Reading a nanobody interface with ammonia monooxygenase

The starting design was a 124-residue nanobody that sat against its target with all three CDR loops and part of its framework. The target was a bacterial ammonia monooxygenase, or possibly one domain of it. All structures and binding outcomes here were computed, not measured.

Target: MKLRRWGDRAGEREGLTFWCPGCQGPHAVTTRGPGAWTFNGDLDAPVFSPSVLVQAEYPDGRRVCHSFVGMGGAPAGHIVFLSDCTHALAGQTVPLPDWPGT

Starting design: QVQLVETGGGLVQPGGSLRLSCAASGFTFEDYWFGWARQVPGKGLEWVSYIDDDGNEIYQSSVKGRFTISRDNAKSTVYLQMNSLKPEDTAVYYCARETLGYDSSGHYAFTYYWGQGTQVTVSS

Computed backbone of the complex, before any changes:
Amino acid sequence: MKLRRWGDRAGEREGLTFWCPGCQGPHAVTTRGPGAWTFNGDLDAPVFSPSVLVQAEYPDGRRVCHSFVGMGGAPAGHIVFLSDCTHALAGQTVPLPDWPGT
Amino acid sequence: QVQLVETGGGLVQPGGSLRLSCAASGFTFEDYWFGWARQVPGKGLEWVSYIDDDGNEIYQSSVKGRFTISRDNAKSTVYLQMNSLKPEDTAVYYCARETLGYDSSGHYAFTYYWGQGTQVTVSS
């Protein structure tokens, strides 16, 4: 399974999570509320619009992950990483993986 | 305010066990994802395990079958049970809670609140 549900119990935010192979960790998009992504409804071959930009301070430094899922040159169910990513998959297109483990 | 405090690190022999705890405060604990990440000296930080708000558990392949993440919503605490420890598990372990919002420039940001970390040393 490529996608998992997330949201707060107040119902203010709701969305989907996926495993980012570049960051080797979860990313999320919102599917309801202000600034929500569009989602094609396909859990096996997702397409999100617009791009997913994650800029985060980690204990070991700043990280940037900038990607398209199912667009921007990536087929549905794939993720393409833009060149501004700080991880090793920058500039590459790979299948969006299933969540590791259960 | 949001606070995550890790405890339970220490020195252990190969094959031994430790249980890490992450006490959380300042927010509605049950609404959030939590995870454990580790930093091996001289290497970048890597995610180890995650637990979602429904209690679904996710593990990196290198720890699957040896580590167990859990949460106790009544105690606002996340745990990492580490069994069959190996020297390569030596690291500073950090607890994290996801956060999601817009940054000051108006870009959408997904990031984390981090604890201060706890040292785990596996040494013969």
């Amino acid at each position: 399974m490529k996608l998992r549900r997330w949201g707060d119990r107040a119902g203010e935010r709701e969305g989907l999570t996926f495993w980012c192979p570049g960051c080797q960790g979860p990313h999320a998009v919102t599917t309801r509320g202000p600034g929500a992504w569009t989602f094609n409804g396909d859990l096996d071959a997702p397409v999100f619009s617009p791009s997913v930009l994650v800029q985060a301070e980690y204990p070991d430094g700043r990280r940037v992950c900038h990607s398209f899922v199912g667009m921007g040159g990536a087929p549905a169910g794939h993720i393409v990483f833009l060149s501004d990513c700080t991880h090793a998959l920058a500039g590459q297109t790979v299948p969006l993986p299933d969540w590791p483990g259960t | 305010q949001v606070q995550l405090v890790e405890t339970g690190g220490g020195l252990v022999q190969p094959g031994g066990s430790l249980r890490l705890s992450c006490a959380a405060s300042g927010f509605t604990f049950e609404d959030y994802w939590f995870g454990w990440a580790r930093q091996v000296p001289g290497k970048g930080l890597e995610w180890v395990s995650y637990i979602d708000d429904d209690g679904n558990e996710i593990y990196q392949s290198s720890v699957k079958g040896r580590f167990t993440i859990s949460r106790d919503n009544a105690k606002s605490t996340v745990y990492l049970q580490m069994n069959s420890l190996k020297p390569e598990d030596t690291a500073v372990y950090y607890c994290a809670r996801e956060t999601l919002g817009y940054d000051s420039s108006g870009h959408y940001a997904f990031t984390y609140y981090w604890g201060q970390g706890t040292q785990v040393t596996v040494s013969s």

Numbering runs sequentially along each chain, not by an antibody scheme, and residues belong to the binder unless marked as the target's. In CDR1, Glu30 and Asp31 formed salt bridges with target Arg9. In CDR2, Tyr50 and Ile58 lay against target Trp19. CDR3 stretched from Leu100, beside target Trp6, to Phe110 and Tyr112, along the target's Pro26 to Ala28 strand. Framework residues Leu45, Trp47 and Trp114 gathered around target Tyr58. Each variant was compared with the working design, meaning the best one up to that point.

The first variant combined Leu100→Pro and Tyr108→Asn, and the predicted advantage went to the variant. Proline kept leucine's contact with target Trp6 but lost target Arg13. Tyr108 had rested on target Thr30 and Trp37, whereas asparagine only grazed target Leu53 and Gln55. The pose shifted, bringing Trp47 against target Trp19 and Pro100. A stiffer, less bulky CDR3 may have let the binder settle differently, though neither swap was isolated. Both were carried forward.

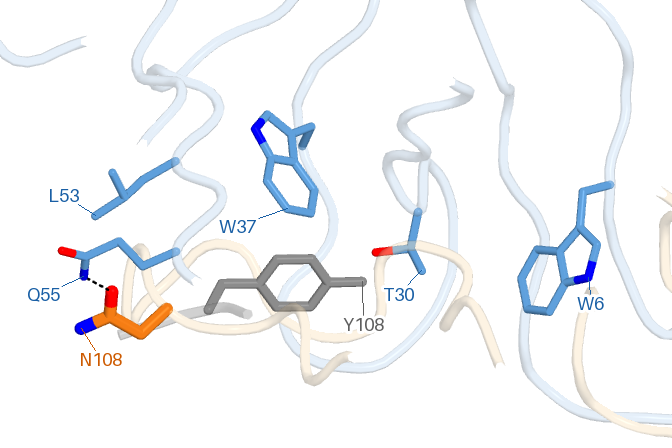
Tyr108→Asn, with the old side chain in gray, the new one in orange, and target residues including Thr30, Trp37, Leu53 and Gln55 in blue. Here and below, any dashes link polar atoms that lie close in one sampled model; some don't hold up in repeat predictions, and the text doesn't count them.

The Tyr102→Lys variant was predicted to associate less readily than the working design. Tyrosine in this CDR3 position had leaned on target Arg13, and with lysine no reliable pose emerged. A positive charge near that arginine may have been unfavorable. Tyrosine stayed.

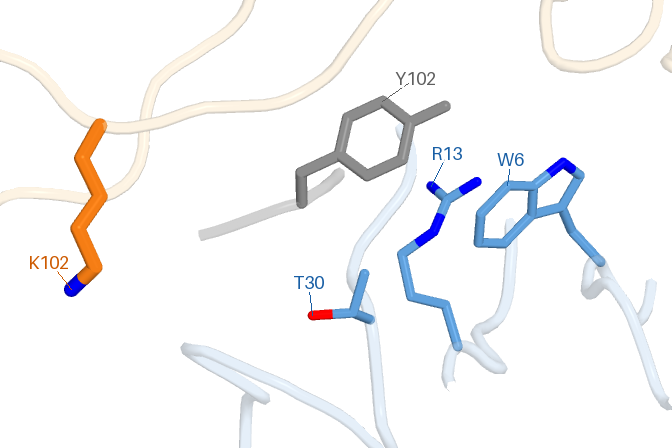
Tyr102→Lys laid onto the earlier design's pose, near target Trp6, Arg13 and Thr30.

For Ser104→Ile, predicted binding was essentially unchanged. This CDR3 serine had hydrogen-bonded to the backbone of target Gly35 and touched target Trp37 and Pro50, while isoleucine held no consistent contact. The contacts did not explain why that loss cost so little. As with any tie, the working design stood.

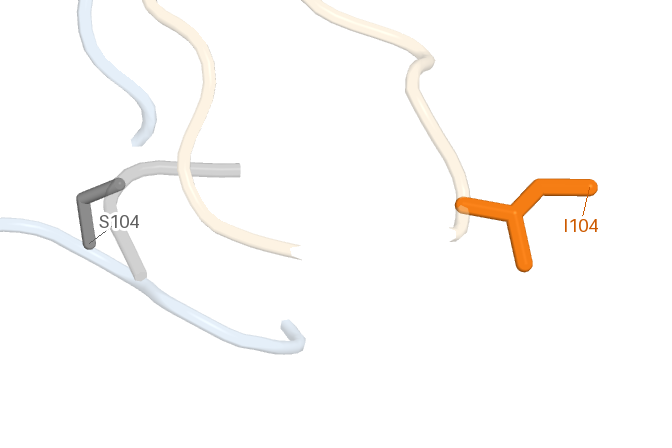
Ser104→Ile, with the old binder laid onto the new pose and no target residue close enough to draw.

The His107→Asn variant performed on par with the working design in the predictions. The CDR3 histidine's hydrogen bond to target Ser51 disappeared, but asparagine still lay against target Leu53, which suggested that the bond contributed little. The swap was not kept.

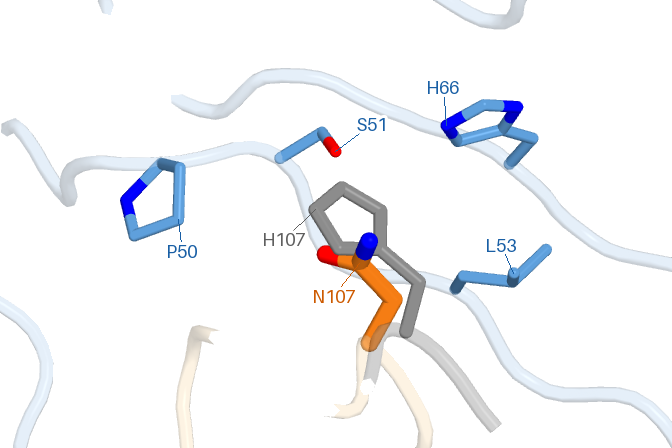
His107→Asn beside target Pro50, Ser51, Leu53 and His66.

With Ile58→Lys, the predicted advantage went to the working design by a wide margin. Isoleucine had nestled against target Trp19 and Trp99, and the lysine variant could not be placed with confidence. Those two rings probably suited a compact, nonpolar side chain much better than a long, charged one.

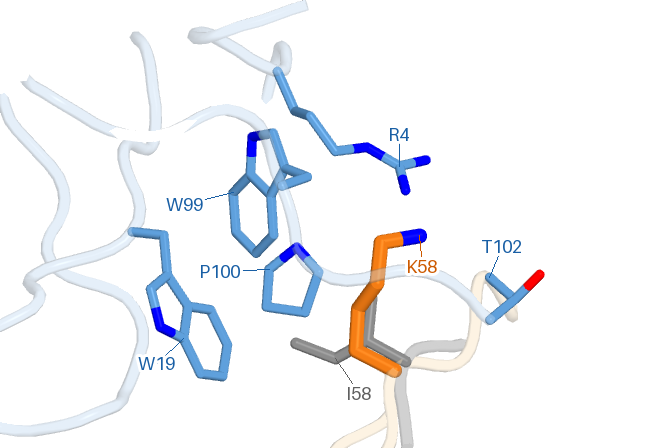
Ile58→Lys among target Arg4, Trp19, Trp99, Pro100 and Thr102.

The Tyr50→Gln variant was expected to associate about as readily as the working design. Tyrosine had covered target Trp19, Gly25 and Pro26, whereas glutamine only brushed target Arg4 and Pro26. Meanwhile Trp47 reached target Pro26 and Lys64 hydrogen-bonded to the backbone of target Gly101, perhaps compensating for the missing ring. Tyr50 was retained.

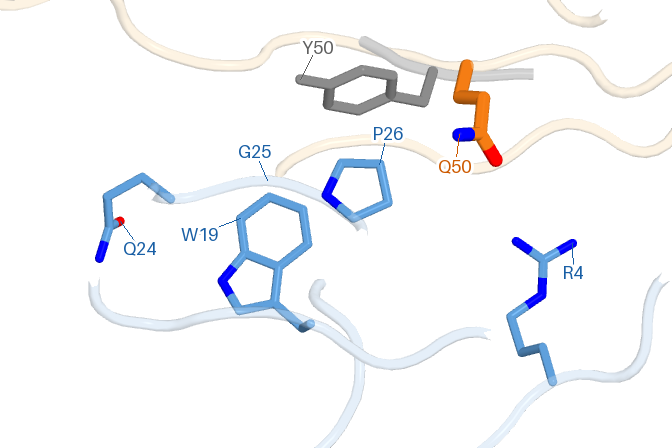
Tyr50→Gln near target Arg4, Trp19, Gly25 and Pro26.

Pairing Asn56→Gln in CDR2 with Gly101→Val in CDR3 produced no clear change in computed binding. The longer glutamine turned a faint contact with target Arg4 into a hydrogen bond. Valine met target Trp6 and Arg13, where glycine had skimmed target Ala28 and Thr30. Added contacts did not guarantee a gain, and neither swap was kept.

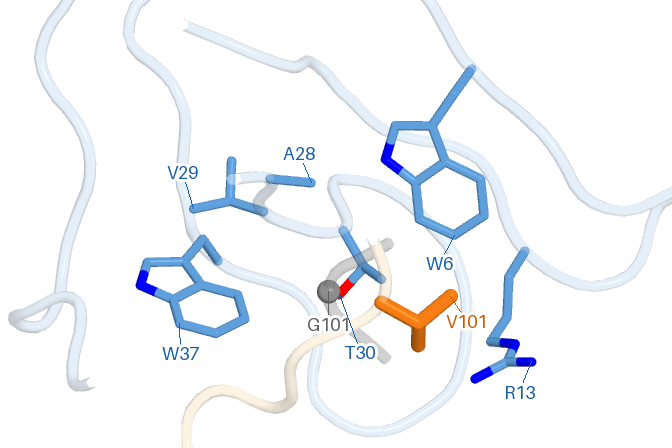
Gly101→Val with target Trp6, Arg13, Ala28 and Thr30 among its neighbors.

The Glu98→Gly variant was predicted to perform far better than the working design. Glutamate, near the start of CDR3, had hardly reached target Pro26, and glycine made no lasting contact. Elsewhere, Asp31 regained its salt bridge with target Arg9 and binder Pro100 gained contact with target Ala28, although Trp114 lost a hydrogen bond. Removing a poorly partnered charge, or giving the loop room to adjust, could explain the improvement. Gly98 joined the working design.

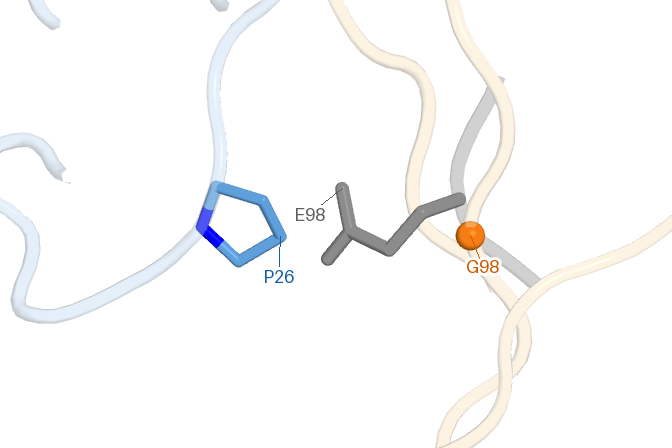
Glu98→Gly beside target Pro26.

When Pro100→Leu came with Ala109→Ser, the working design held a large predicted advantage. Leucine kept target Trp6 but exchanged target Ala28 for Thr30. Ala109 had rested on target Trp37 and shared a backbone hydrogen bond with target Leu53, and serine scarcely touched either. A looser loop or a polar hydroxyl beside the tryptophan might have been responsible, but the two effects could not be separated.

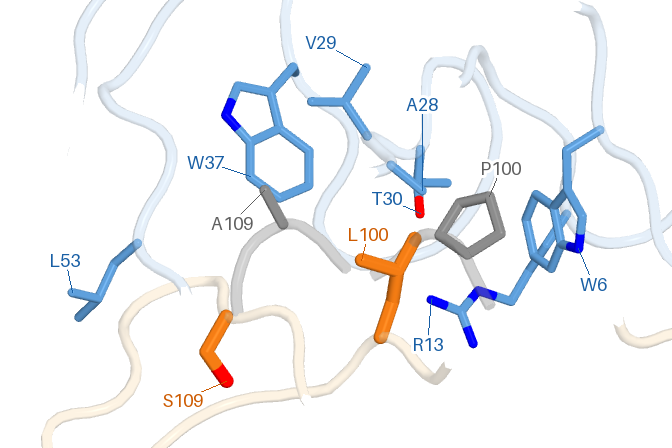
Pro100→Leu and Ala109→Ser, with the old binder laid onto the new pose, near target Trp6, Ala28, Thr30, Trp37 and Leu53.

The variant carrying His107→Tyr and Phe110→Lys was modelled as associating less readily than the working design. Position 107 only grazed target Leu53 with either residue. Phe110 had lain across target Pro26, His27 and Ala28, and lysine left that strand for a faint contact with target Gln55. Neighboring Asn108 and Ala109 lost contacts too. Losing the phenyl ring seemed the likelier cause, and the pair was dropped.

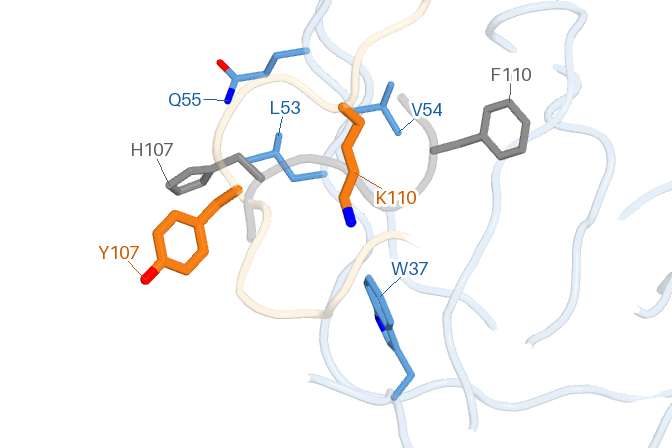
Phe110→Lys and His107→Tyr, with the old binder laid onto the new pose, near target Trp37, Leu53, Val54 and Gln55.

For Ile58→Leu with Ser104→Gln, predicted binding decreased sharply. Isoleucine had touched target Trp19, Trp99 and Pro100, and leucine kept only target Trp99. Glutamine preserved serine's contacts with target Trp37 and Pro50 but lost the hydrogen bonds to target Gly35. Since position 104 had earlier given up those bonds without penalty, side-chain shape at position 58 was the stronger suspect, though this remained an inference. Neither swap was kept.

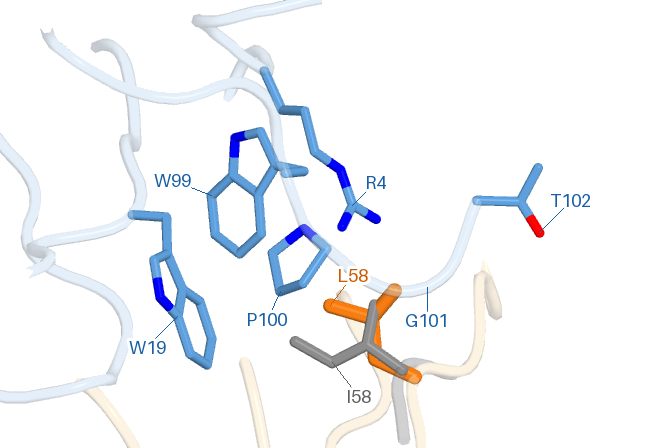
Ile58→Leu among target residues including Trp19, Trp99 and Pro100.

The Phe110→Met variant performed far worse than the working design in the predictions. Methionine touched target Val54 instead of the target's Pro26, His27 and Ala28, and Trp33 and Trp47 also lost contacts. Hydrophobicity alone was apparently insufficient here. Taken with the lysine result, this suggested that the strand favored a flat, rigid ring over a flexible chain.

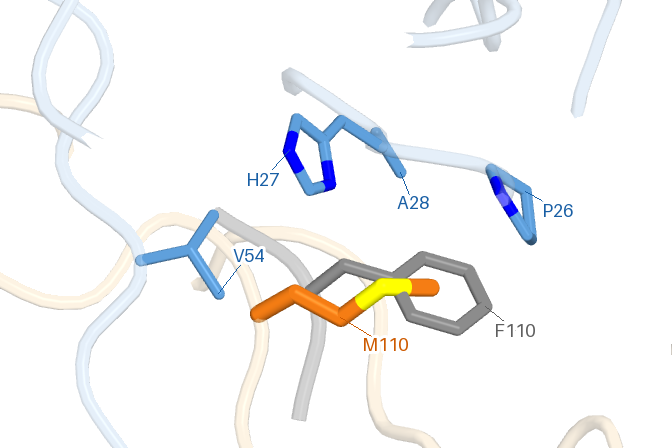
Phe110→Met beside target Pro26, His27, Ala28 and Val54.

Between Thr99→Gly and the working design, the predicted advantage lay with the variant. Neither residue held a stable contact with the target, and the Asp31 salt bridge to target Arg9 was lost, so the contacts did not explain the gain. A second glycine beside Gly98 may have eased the bend into CDR3. Gly99 was carried forward.

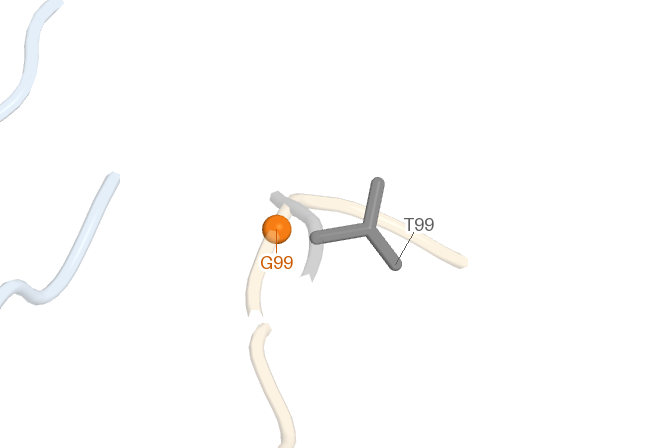
Thr99→Gly, with no target residue near enough to be shown.

The Tyr112→Asp variant was expected to associate less readily than the working design. Tyrosine had hydrogen-bonded to the backbone of target Pro26 while resting against target Val54 and Tyr58. Aspartate maintained none of this, probably being too short for the bond and too polar for that surface. Tyr112 stayed.

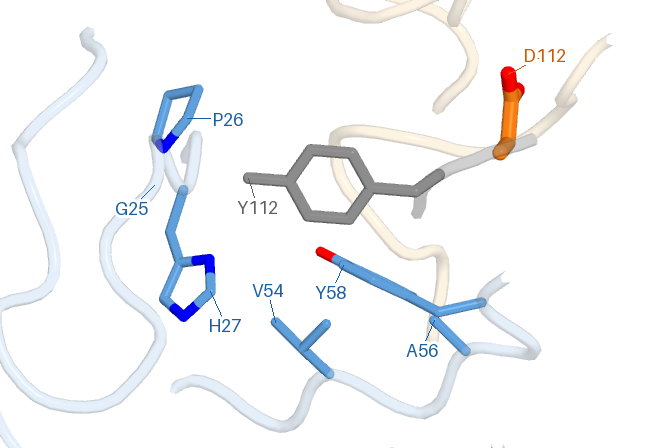
Tyr112→Asp near target Pro26, Val54, Ala56 and Tyr58.

For His107→Tyr alone, predicted binding increased. Histidine by now had no persistent contact, and tyrosine only brushed target Leu53 and Gln55, too little to explain the gain clearly. The result did strengthen the suspicion that Lys110 had spoiled the earlier pair, although the working design had changed in between. Tyr107 was adopted.

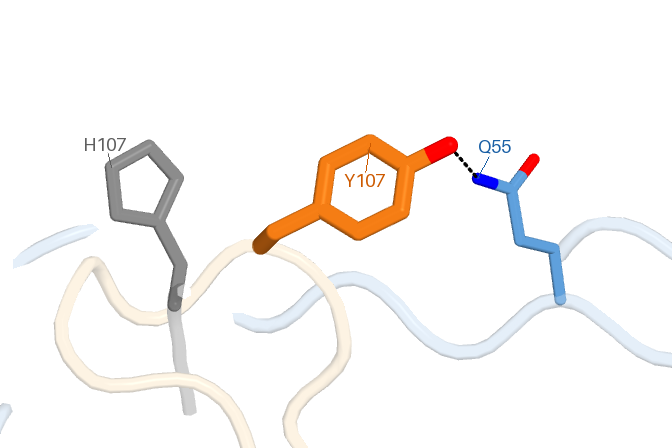
His107→Tyr beside target Gln55, with the old binder laid onto the new pose.

The variant with Tyr59→Leu and Tyr107→Phe was computed to perform far worse than the working design. Tyr59 in CDR2 had shared a backbone hydrogen bond with target Gly101, which leucine lost, and phenylalanine lost the light contacts of Tyr107. Ile58 also parted from target Gly101, and Lys64 from target Thr102. A weaker hold on the target's C-terminal tail was a plausible cause, but the missing hydroxyl at position 107 could also have mattered. Both tyrosines stayed.

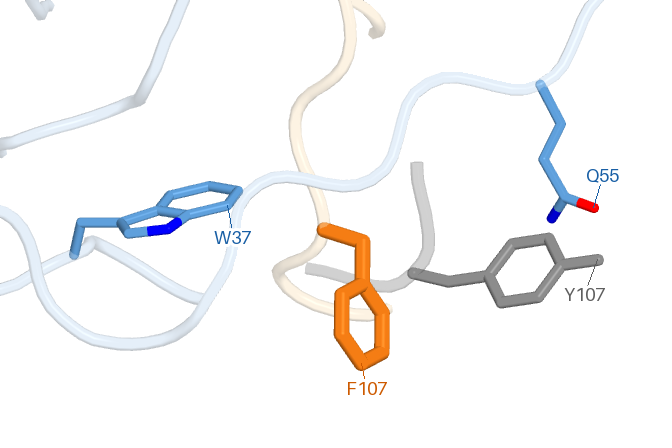
Tyr107→Phe near target Trp37 and Gln55.

With Pro100→Glu, the predicted advantage lay heavily with the working design. Proline had fitted against target Trp6 and Ala28, whereas glutamate formed a salt bridge with target Arg13. Other salt bridges appeared as well, but Trp47, Ile58 and Tyr59 lost contacts with the target's tail. The new charge pairs apparently could not replace proline's nonpolar fit or its restraint on the loop.

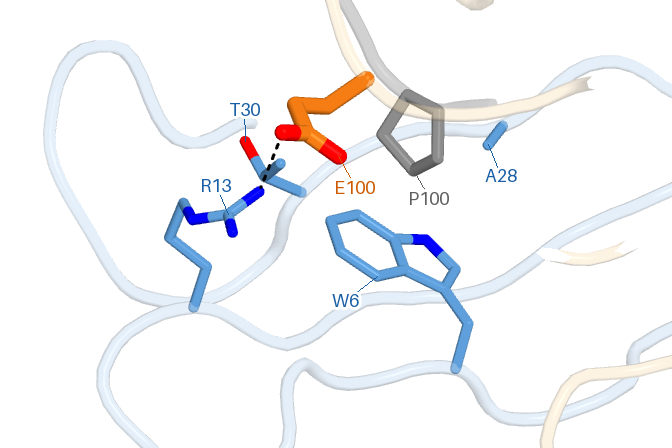
Pro100→Glu among target Trp6, Arg13, Ala28 and Thr30.

The variant combining Asn108→Tyr and Phe110→Lys was predicted to associate less readily than the working design. Asparagine's hydrogen bond to the backbone of target Gln55 gave way to glancing contacts. Lysine again left target Pro26, His27 and Ala28, and here target Val54 too, while Ala109 slipped off target Trp37. This fitted a need for the ring at position 110, though either swap could have contributed. Both were discarded.

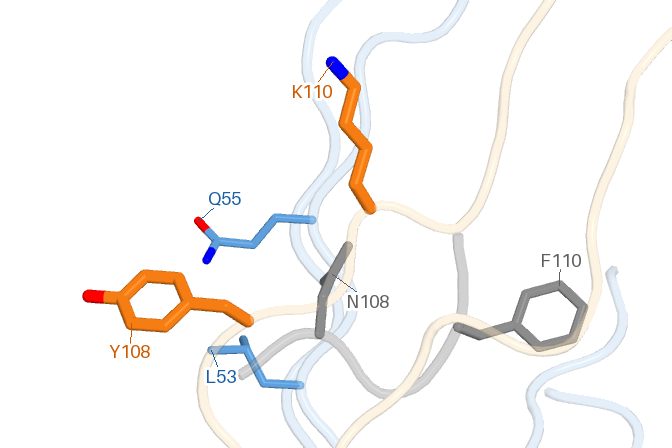
Phe110→Lys and Asn108→Tyr near target Leu53 and Gln55, with the old binder laid onto the new pose.

For Trp33→Leu with Tyr107→Arg, predicted binding fell steeply. The CDR1 tryptophan had spanned target Thr17, Pro26 and Trp99, and the smaller leucine reached only target Pro26. Arginine grazed target Pro50 and Ser51 in place of target Leu53 and Gln55, and contacts with the target's tail were again lost. The broad indole ring may have braced this side of the interface, but its effect was not isolated. Neither swap was kept.

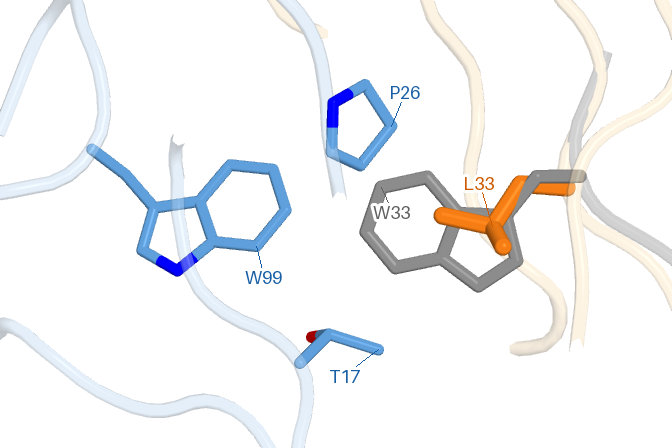
Trp33→Leu beside target Thr17, Pro26 and Trp99.

The best design overall carried Glu98→Gly, Thr99→Gly, Leu100→Pro, His107→Tyr and Tyr108→Asn, all in CDR3. It was predicted to bind far better than the starting design, and its interface was modelled with confidence.

Final design: QVQLVETGGGLVQPGGSLRLSCAASGFTFEDYWFGWARQVPGKGLEWVSYIDDDGNEIYQSSVKGRFTISRDNAKSTVYLQMNSLKPEDTAVYYCARGGPGYDSSGYNAFTYYWGQGTQVTVSS

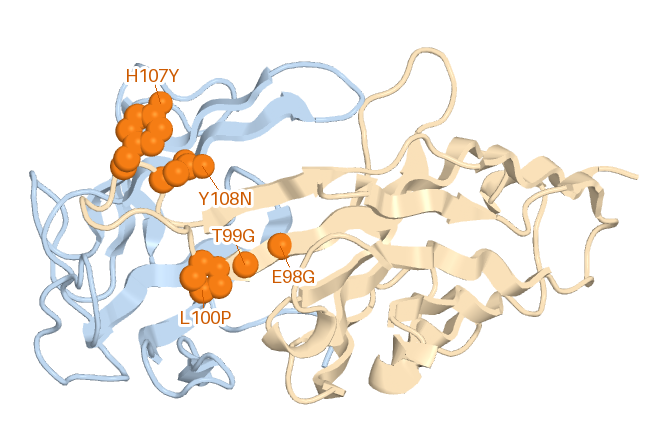
The whole final complex, with the target in pale blue, the binder in pale orange and the side chains that differ from the start as orange spheres.

Against this target, the predictions favored well-fitted nonpolar side chains on two neighboring surfaces. One, formed by target Pro26 to Ala28, Val54 and Tyr58, suited the flat ring of Phe110 and the ring and hydroxyl of Tyr112. The other, around target Trp19, Trp99 and the tail, suited the branched Ile58, accompanied by Trp33, Trp47 and Tyr59. Within CDR3, the predictions favored glycines at 98 and 99, proline at 100 against target Trp6, and tyrosines at 102 and 107. Asn108 and Ala109 supplied hydrogen bonds to the target's backbone, although they, like Trp33 and Tyr59, were tested only in paired swaps.

Positions 50 and 104 each tolerated a single swap, and 56 and 101 a joint one, without predicted gain. The predictions argued against lysine at 58, 102 or 110, an acidic side chain at 98, 100 or 112, and methionine in place of the ring at 110. They favored preserving the nonpolar fit and trimming side chains at the start of CDR3 over simply adding hydrogen bonds or salt bridges.